A minibinder against an archease domain-containing protein

A surface that mixes exposed aromatic rings with charged groups poses a double problem. A partner has to cover the rings with nonpolar atoms, yet compensate each nearby charge for any water it takes away. Such a site lies on an archease domain-containing protein from Planctomycetota, the target here for a helical minibinder of 91 residues. All structures are models, and the effects on binding are estimates drawn from them that no experiment has tested.

The target sequence, which may be one domain of the protein, is: MYELFEHTADLGLRVRAADLDTLFAEAAACLFAAVVEDIGTVEPRTQVTVELAGTDREFLLFDWLRDLLLKSDEDHMVFGRFEVRVRDDGLTGTAWGEPFDPARHMLAHEVKAITYHELKVVRDGDGWLAEVIVDI

The starting binder is: SYLLALRQAIKRVLEANRERVEAAARKVGVSAEEAEKDIKNGLRYLVDEGSLDEPEIDREEFEKRVGARAWEALQASGLLPPFREAVRAMQ

On the target, a helix presents E58, F59, D63 and R66, flanked by a loop containing G54, T55 and D56 and another containing Y116, H117 and L119. The binder approaches with its first, third and fourth helices. Each round makes an edit to the reference, meaning the best design so far, which at first is the starting binder.

The first round makes N41L in the binder's third helix, where the asparagine rests against the target's Y116. With N41L, predicted binding comes out stronger than for the reference. The leucine keeps that contact and also reaches F59 and L119 of the target. These neighbors are largely nonpolar and probably suit a hydrocarbon better than an amide, which is costly to strip of water. L41 is carried forward.

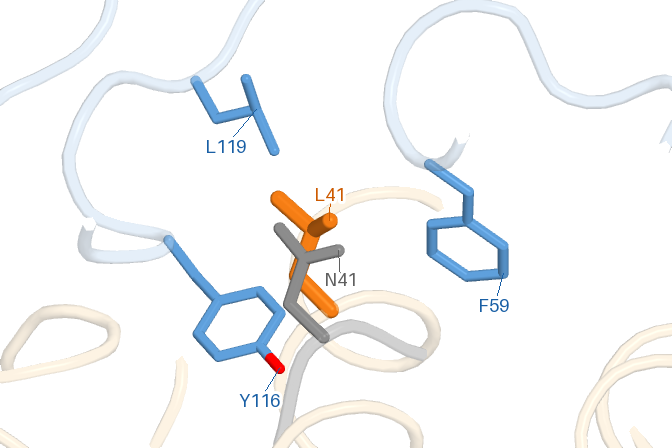
Close-up of N41L with target residues F59, Y116 and L119, showing the old side chain in gray, the new one in orange and the target's residues in blue. In every panel, a dashed line is a polar contact in that particular model; the text counts only contacts that most of the models share.

Next door, K40R replaces a lysine that lies against the target's D56 and F59 and forms salt bridges with D56 and E58. Modeled affinity after K40R stands far below that of the reference. The arginine retains the salt bridges and the F59 contact, but no longer packs against D56, and the binder's L4 loses touch with target A53. The broad guanidinium group may fit less well than lysine's compact tip, though these small differences hardly explain so large a loss. Lysine stays.

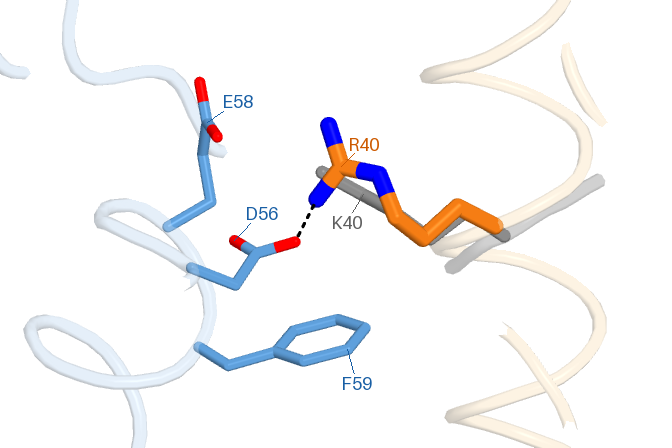
Close-up of K40R with target residues D56, E58 and F59.

L41F puts an aromatic ring in place of the leucine lying among the target's F59, Y116 and L119. For this binder, L41F is predicted to help binding. The phenylalanine keeps these partners and extends to target E58, while the binder's K40 stops packing against D56. A larger, flatter side chain plausibly fills the space between the target's helix and loop more completely. The F41 design becomes the reference.

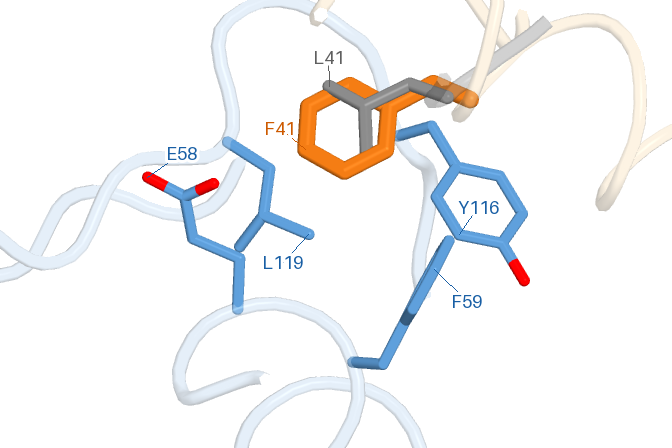
Close-up of L41F with target residues E58, F59, Y116 and L119.

F41M then exchanges that ring, in contact with target E58, F59, Y116 and L119, for a flexible thioether chain. With F41M, the modeled binder holds the target less firmly. Methionine reaches the same residues, so the identity of its partners does not account for the difference. It probably offers less flat surface and gives up more freedom on binding. Like charges also draw together, binder R7 near target R66 and binder D48 near target D63. Phenylalanine is retained.

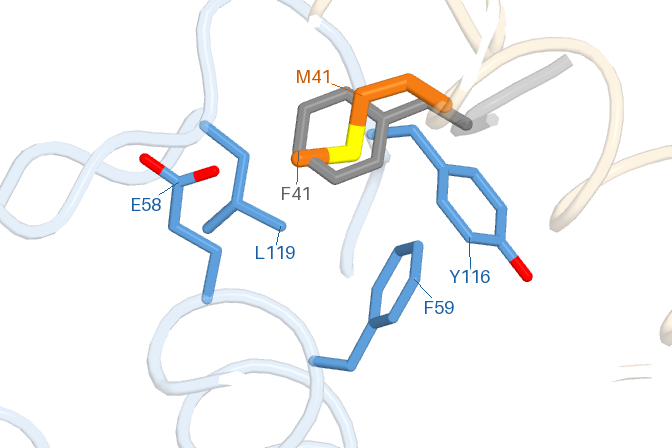
Close-up of F41M with target residues E58, F59, Y116 and L119.

In the binder's fourth helix, K64E reverses the charge of a lysine paired with the target's D135. The K64E mutant is expected to bind about as avidly as the reference. The salt bridge is gone, and the glutamate sits near the target's acidic D10 and D135 without evident penalty. Water may screen these charges enough that neither attraction nor repulsion counts for much. The edit is not adopted.

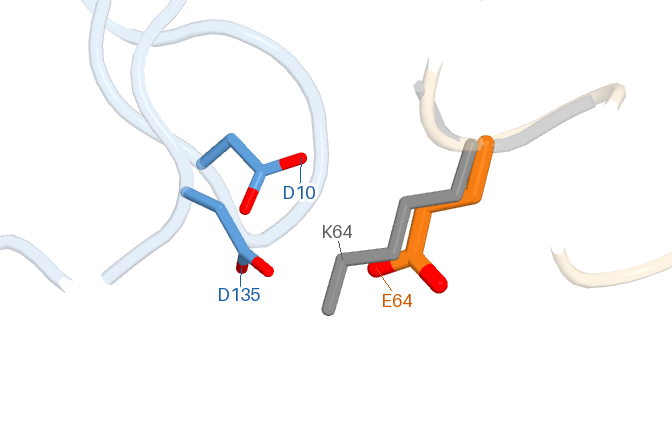
Close-up of K64E with target residues D10 and D135.

In the same helix, V66H alters a valine that leans on the target's Y116. After V66H, the binder shows a large predicted loss in affinity. Histidine still touches Y116, but the backbone hydrogen bond between binder R65 and that tyrosine disappears, as does the bridge from binder K64 to target D135. Since the previous round gave up that bridge at no apparent cost, the likelier cause is that the bulkier, more polar ring pushes the two backbones out of alignment. Valine remains.

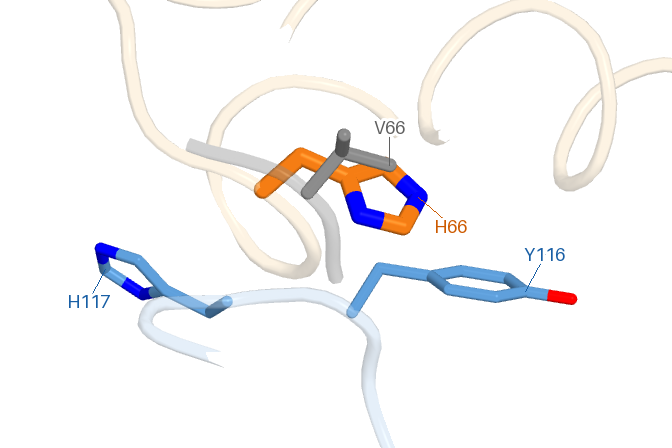
Close-up of V66H with target residues Y116 and H117.

D48N removes the charge from a third-helix aspartate that forms a salt bridge with the target's R66 and a hydrogen bond with its Y116. With D48N, computed binding comes out weaker than for the reference. The asparagine makes no lasting contact with the target, and a new hydrogen bond from binder R65 to the backbone of target I114 does not make up the difference. The two side chains are nearly the same shape, so charge appears to be what holds this one in place. D48 is kept.

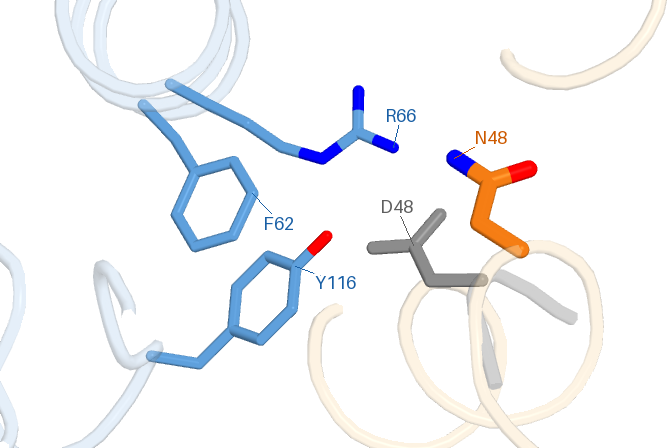
Close-up of D48N with target residues F62, R66 and Y116.

Near the start of the binder's first helix, L4P changes a leucine that only grazes the target's G54. Predicted affinity after L4P stands level with that of the reference. The proline brushes target A53 instead. Proline is often tolerated in the first turn of a helix, and there is little contact here to lose. The reference is unchanged.

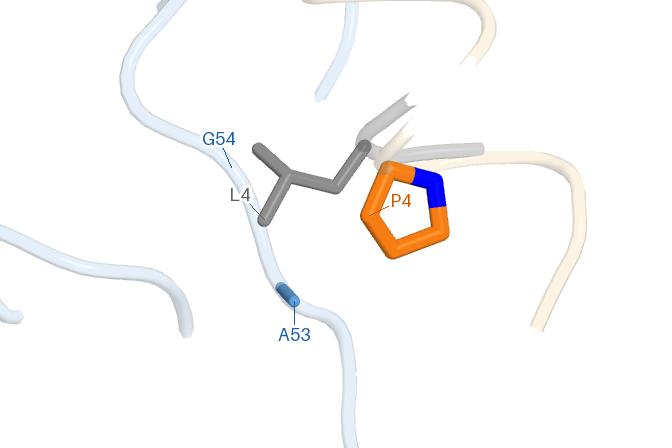
Close-up of L4P with target residues A53 and G54.

One turn along, R7E reverses the charge of an arginine that hydrogen-bonds to the backbone of target A53, lies against F59 and pairs with D63. For this binder, R7E is predicted to help binding greatly. The glutamate settles against the target's G54, T55, D56 and F59, making hydrogen bonds to the backbone of T55 and D56 and to the T55 side chain. Elsewhere, binder V66 loses its contact with target Y116.

An acid might seem a poor match for so acidic a site, but backbone NH groups and a threonine hydroxyl are good donors for a carboxylate. This closely arranged set of hydrogen bonds is probably worth more than the arginine's salt bridge. E7 joins F41 in the reference.

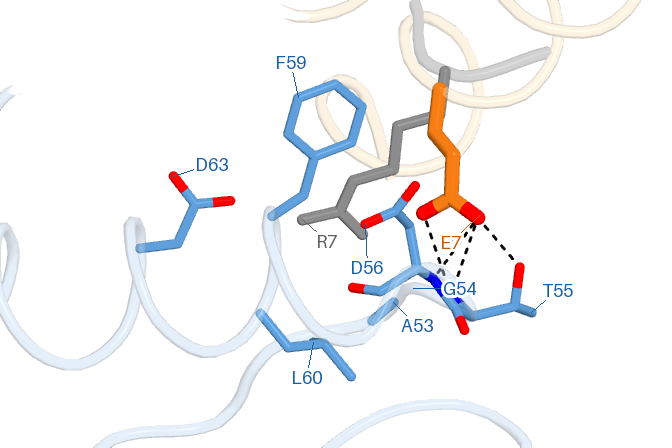
Close-up of R7E with target residues A53, G54, T55, D56, F59, L60 and D63.

L4Q returns to the binder's leucine 4, now in faint contact with the target's A53 and G54. With L4Q, the modeled binder holds the target about as firmly as before. The glutamine packs against A53, to no apparent benefit. That leucine, proline and glutamine all serve suggests a peripheral position, and leucine stays.

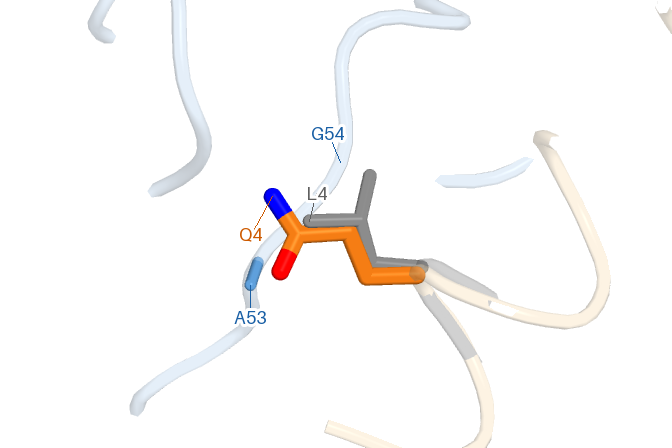
Close-up of L4Q with target residues A53 and G54.

Beside it, L3R places a charge where a leucine skims the target's L52 and D63. The L3R mutant should, by prediction, bind much as the reference does. The arginine lies against both residues and forms a salt bridge with target D67, but also approaches the target's positive R66. Attraction and repulsion may cancel, or both may be weak at this edge. The edit is set aside.

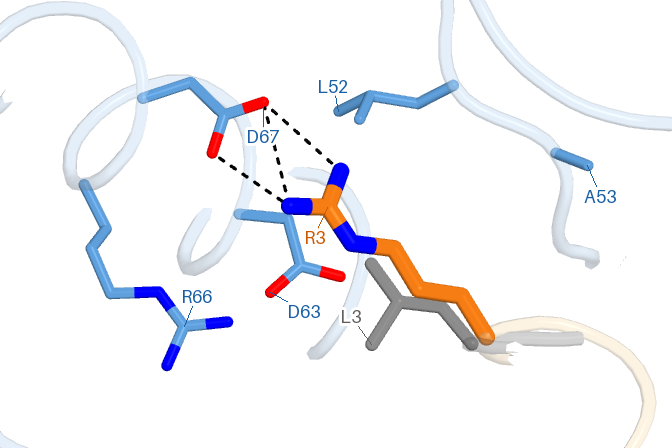
Close-up of L3R with target residues L52, A53, D63, R66 and D67.

R44N shortens a third-helix arginine that lies across the target's F59 and Y116, hydrogen-bonds to Y116 and pairs with D63, close to the like charge of R66. After R44N, the binder shows a computed loss in affinity. Asparagine preserves the F59 contact and the hydrogen bond, but neither the salt bridge nor the packing on Y116, and binder D48 now feels the negative charge of target D63. Other contacts shift too, including loss of the backbone bond from binder R65 to target H117. Arginine probably serves both to cover the rings and to offset the acids, and it is retained.

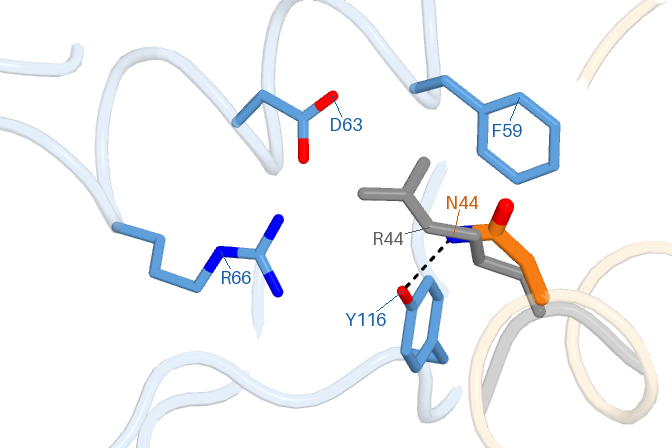
Close-up of R44N with target residues F59, D63, R66 and Y116.

F41I substitutes a branched aliphatic side chain for the ring that touches target E58, F59, Y116 and L119. With F41I, predicted binding comes out weaker than for the reference. Isoleucine reaches only Y116, and the binder's K40, K64 and R65 rearrange their contacts. Being nonpolar is evidently not enough, and this shorter residue seems unable to span the space. F41 stays.

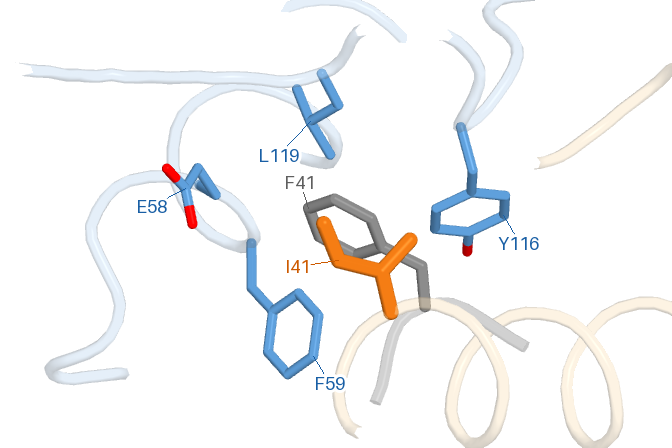
Close-up of F41I with target residues E58, F59, Y116 and L119.

In the binder's first helix, I10F enlarges an isoleucine that rests on the target's F59. Modeled affinity after I10F stands below that of the reference. The new ring also touches F59, but gains no further partner, and binder E7 loses its own contact with F59. Crowding of the glutamate is a plausible cause, so an added aromatic ring need not be an advantage even beside another. Isoleucine is kept.

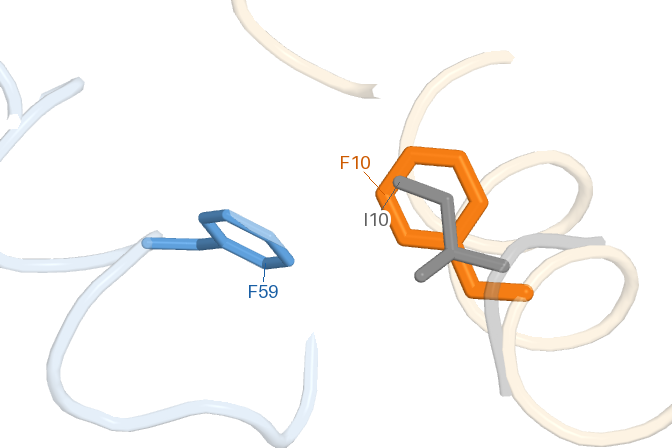
Close-up of I10F with target residues F59.

R65S trims a fourth-helix arginine whose main chain hydrogen-bonds to the main chain of target Y116 and H117. For this binder, R65S is predicted to be roughly neutral for binding. Serine makes the same bonds, although binder K64 loses its bridge to target D135. The position apparently contributes through its backbone, which the edit leaves intact. The reference stands.

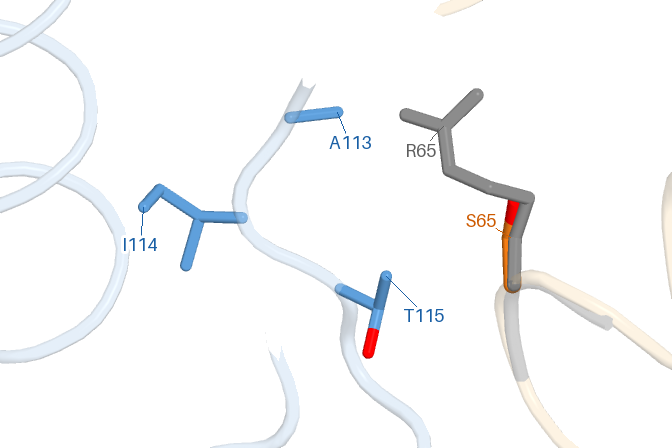
Close-up of R65S with target residues A113, I114 and T115.

Y45W widens a third-helix ring that sits against the target's Y116. With Y45W, the modeled binder holds the target just about as firmly. Tryptophan touches the same residue, and binder R65 picks up a salt bridge with target D135. The extra ring area finds no new partner, which may be why nothing is gained. Tyrosine remains.

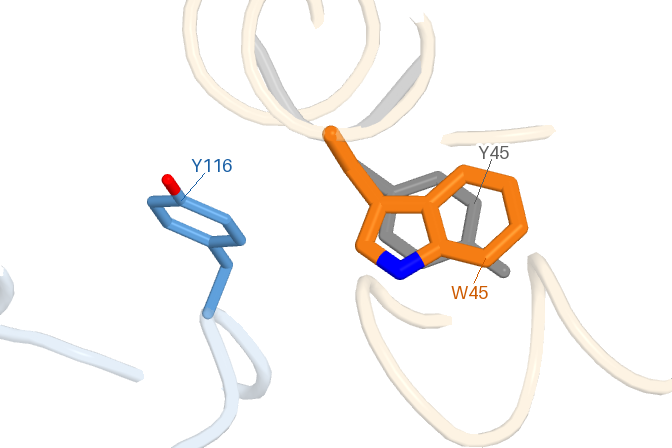
Close-up of Y45W with target residue Y116.

R65E reverses the charge of the binder arginine joined by backbone hydrogen bonds to target Y116 and H117. The R65E mutant is expected to bind about as avidly as the reference. Those bonds persist, and the glutamate is tolerated near the target's D135. Positive, neutral and negative side chains thus perform alike here, supporting the view that the backbone does the work. The edit is not carried forward.

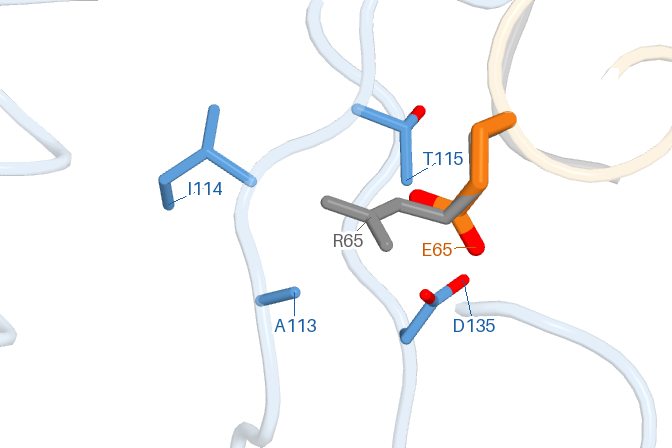
Close-up of R65E with target residues A113, I114, T115 and D135.

E63V makes a nonpolar residue of a glutamate in the binder's fourth helix that scarcely reaches the target's H117. After E63V, the binder shows predicted parity in affinity with the reference. Valine is just as marginal a contact, and the position is probably too far out for its chemistry to matter. Glutamate stays.

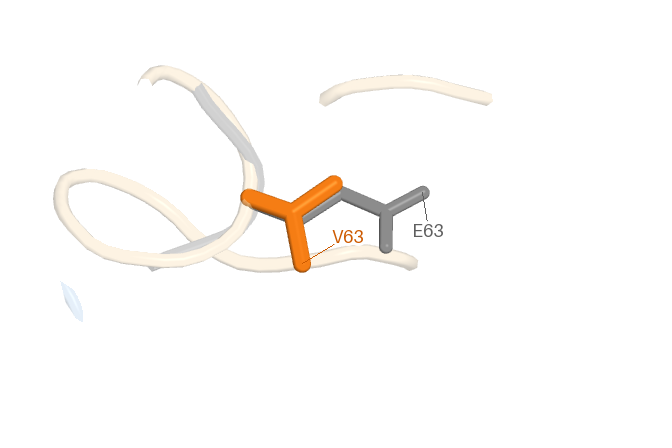
Close-up of E63V, with no target residue near enough to be drawn.

F41Y adds a hydroxyl to the binder's ring amid target E58, F59, Y116 and L119. With F41Y, computed binding comes out about equal to that of the reference. Tyrosine preserves the packing and hydrogen-bonds to the backbone of L119, while binder K37 loses its own bond to that backbone. One hydrogen bond seems simply to replace another, and phenylalanine is retained.

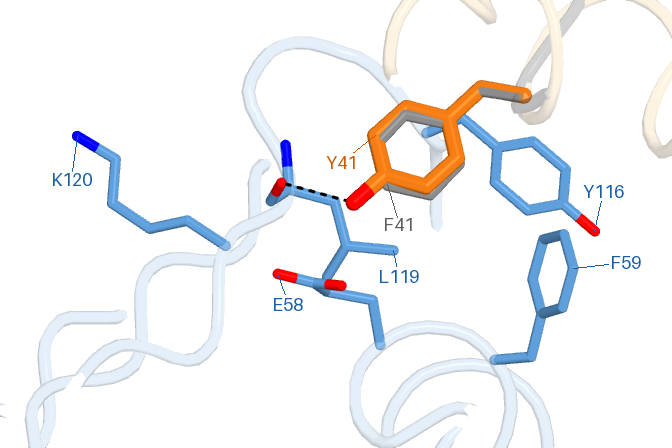
Close-up of F41Y with target residues E58, F59, Y116, L119 and K120.

The best design overall carries R7E+N41F, the latter reached by way of leucine. It is predicted to bind far more strongly than the starting binder, and its interface is modeled with confidence.

Its sequence is: SYLLALEQAIKRVLEANRERVEAAARKVGVSAEEAEKDIKFGLRYLVDEGSLDEPEIDREEFEKRVGARAWEALQASGLLPPFREAVRAMQ

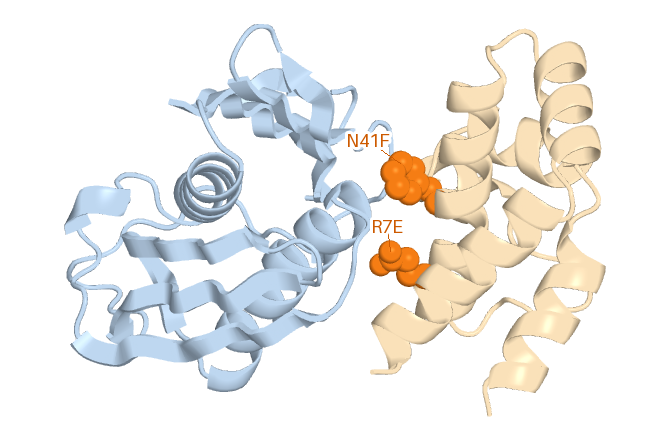
The whole final complex, with the target in pale blue, the binder in pale orange and the side chains that differ from the start as orange spheres.

The predictions favor a binder that covers the target's F59 and Y116 and matches the polar groups around them one by one. Binder position 41 does best with an aromatic ring, phenylalanine or tyrosine, spanning target E58, F59, Y116 and L119. Position 7 favors glutamate, accepting hydrogen bonds from the target's T55 and D56 loop. Around these, the models prefer the binder's K40 beside target D56 and E58, its R44 across the rings and paired with D63, and its D48 facing R66 and Y116. They also favor the modest nonpolar residues at binder positions 10 and 66, and a backbone at 65 placed to bond with target Y116 and H117.

The changes to avoid, by these estimates, are above all arginine at binder position 40 and histidine at 66, followed by a non-aromatic residue at 41, phenylalanine at 10 and asparagine at 44 or 48. Binder positions 3, 4, 45, 63, 64 and 65 tolerate the side chains tried without improving, and salt bridges to the target's D67 or D135 bring no evident reward.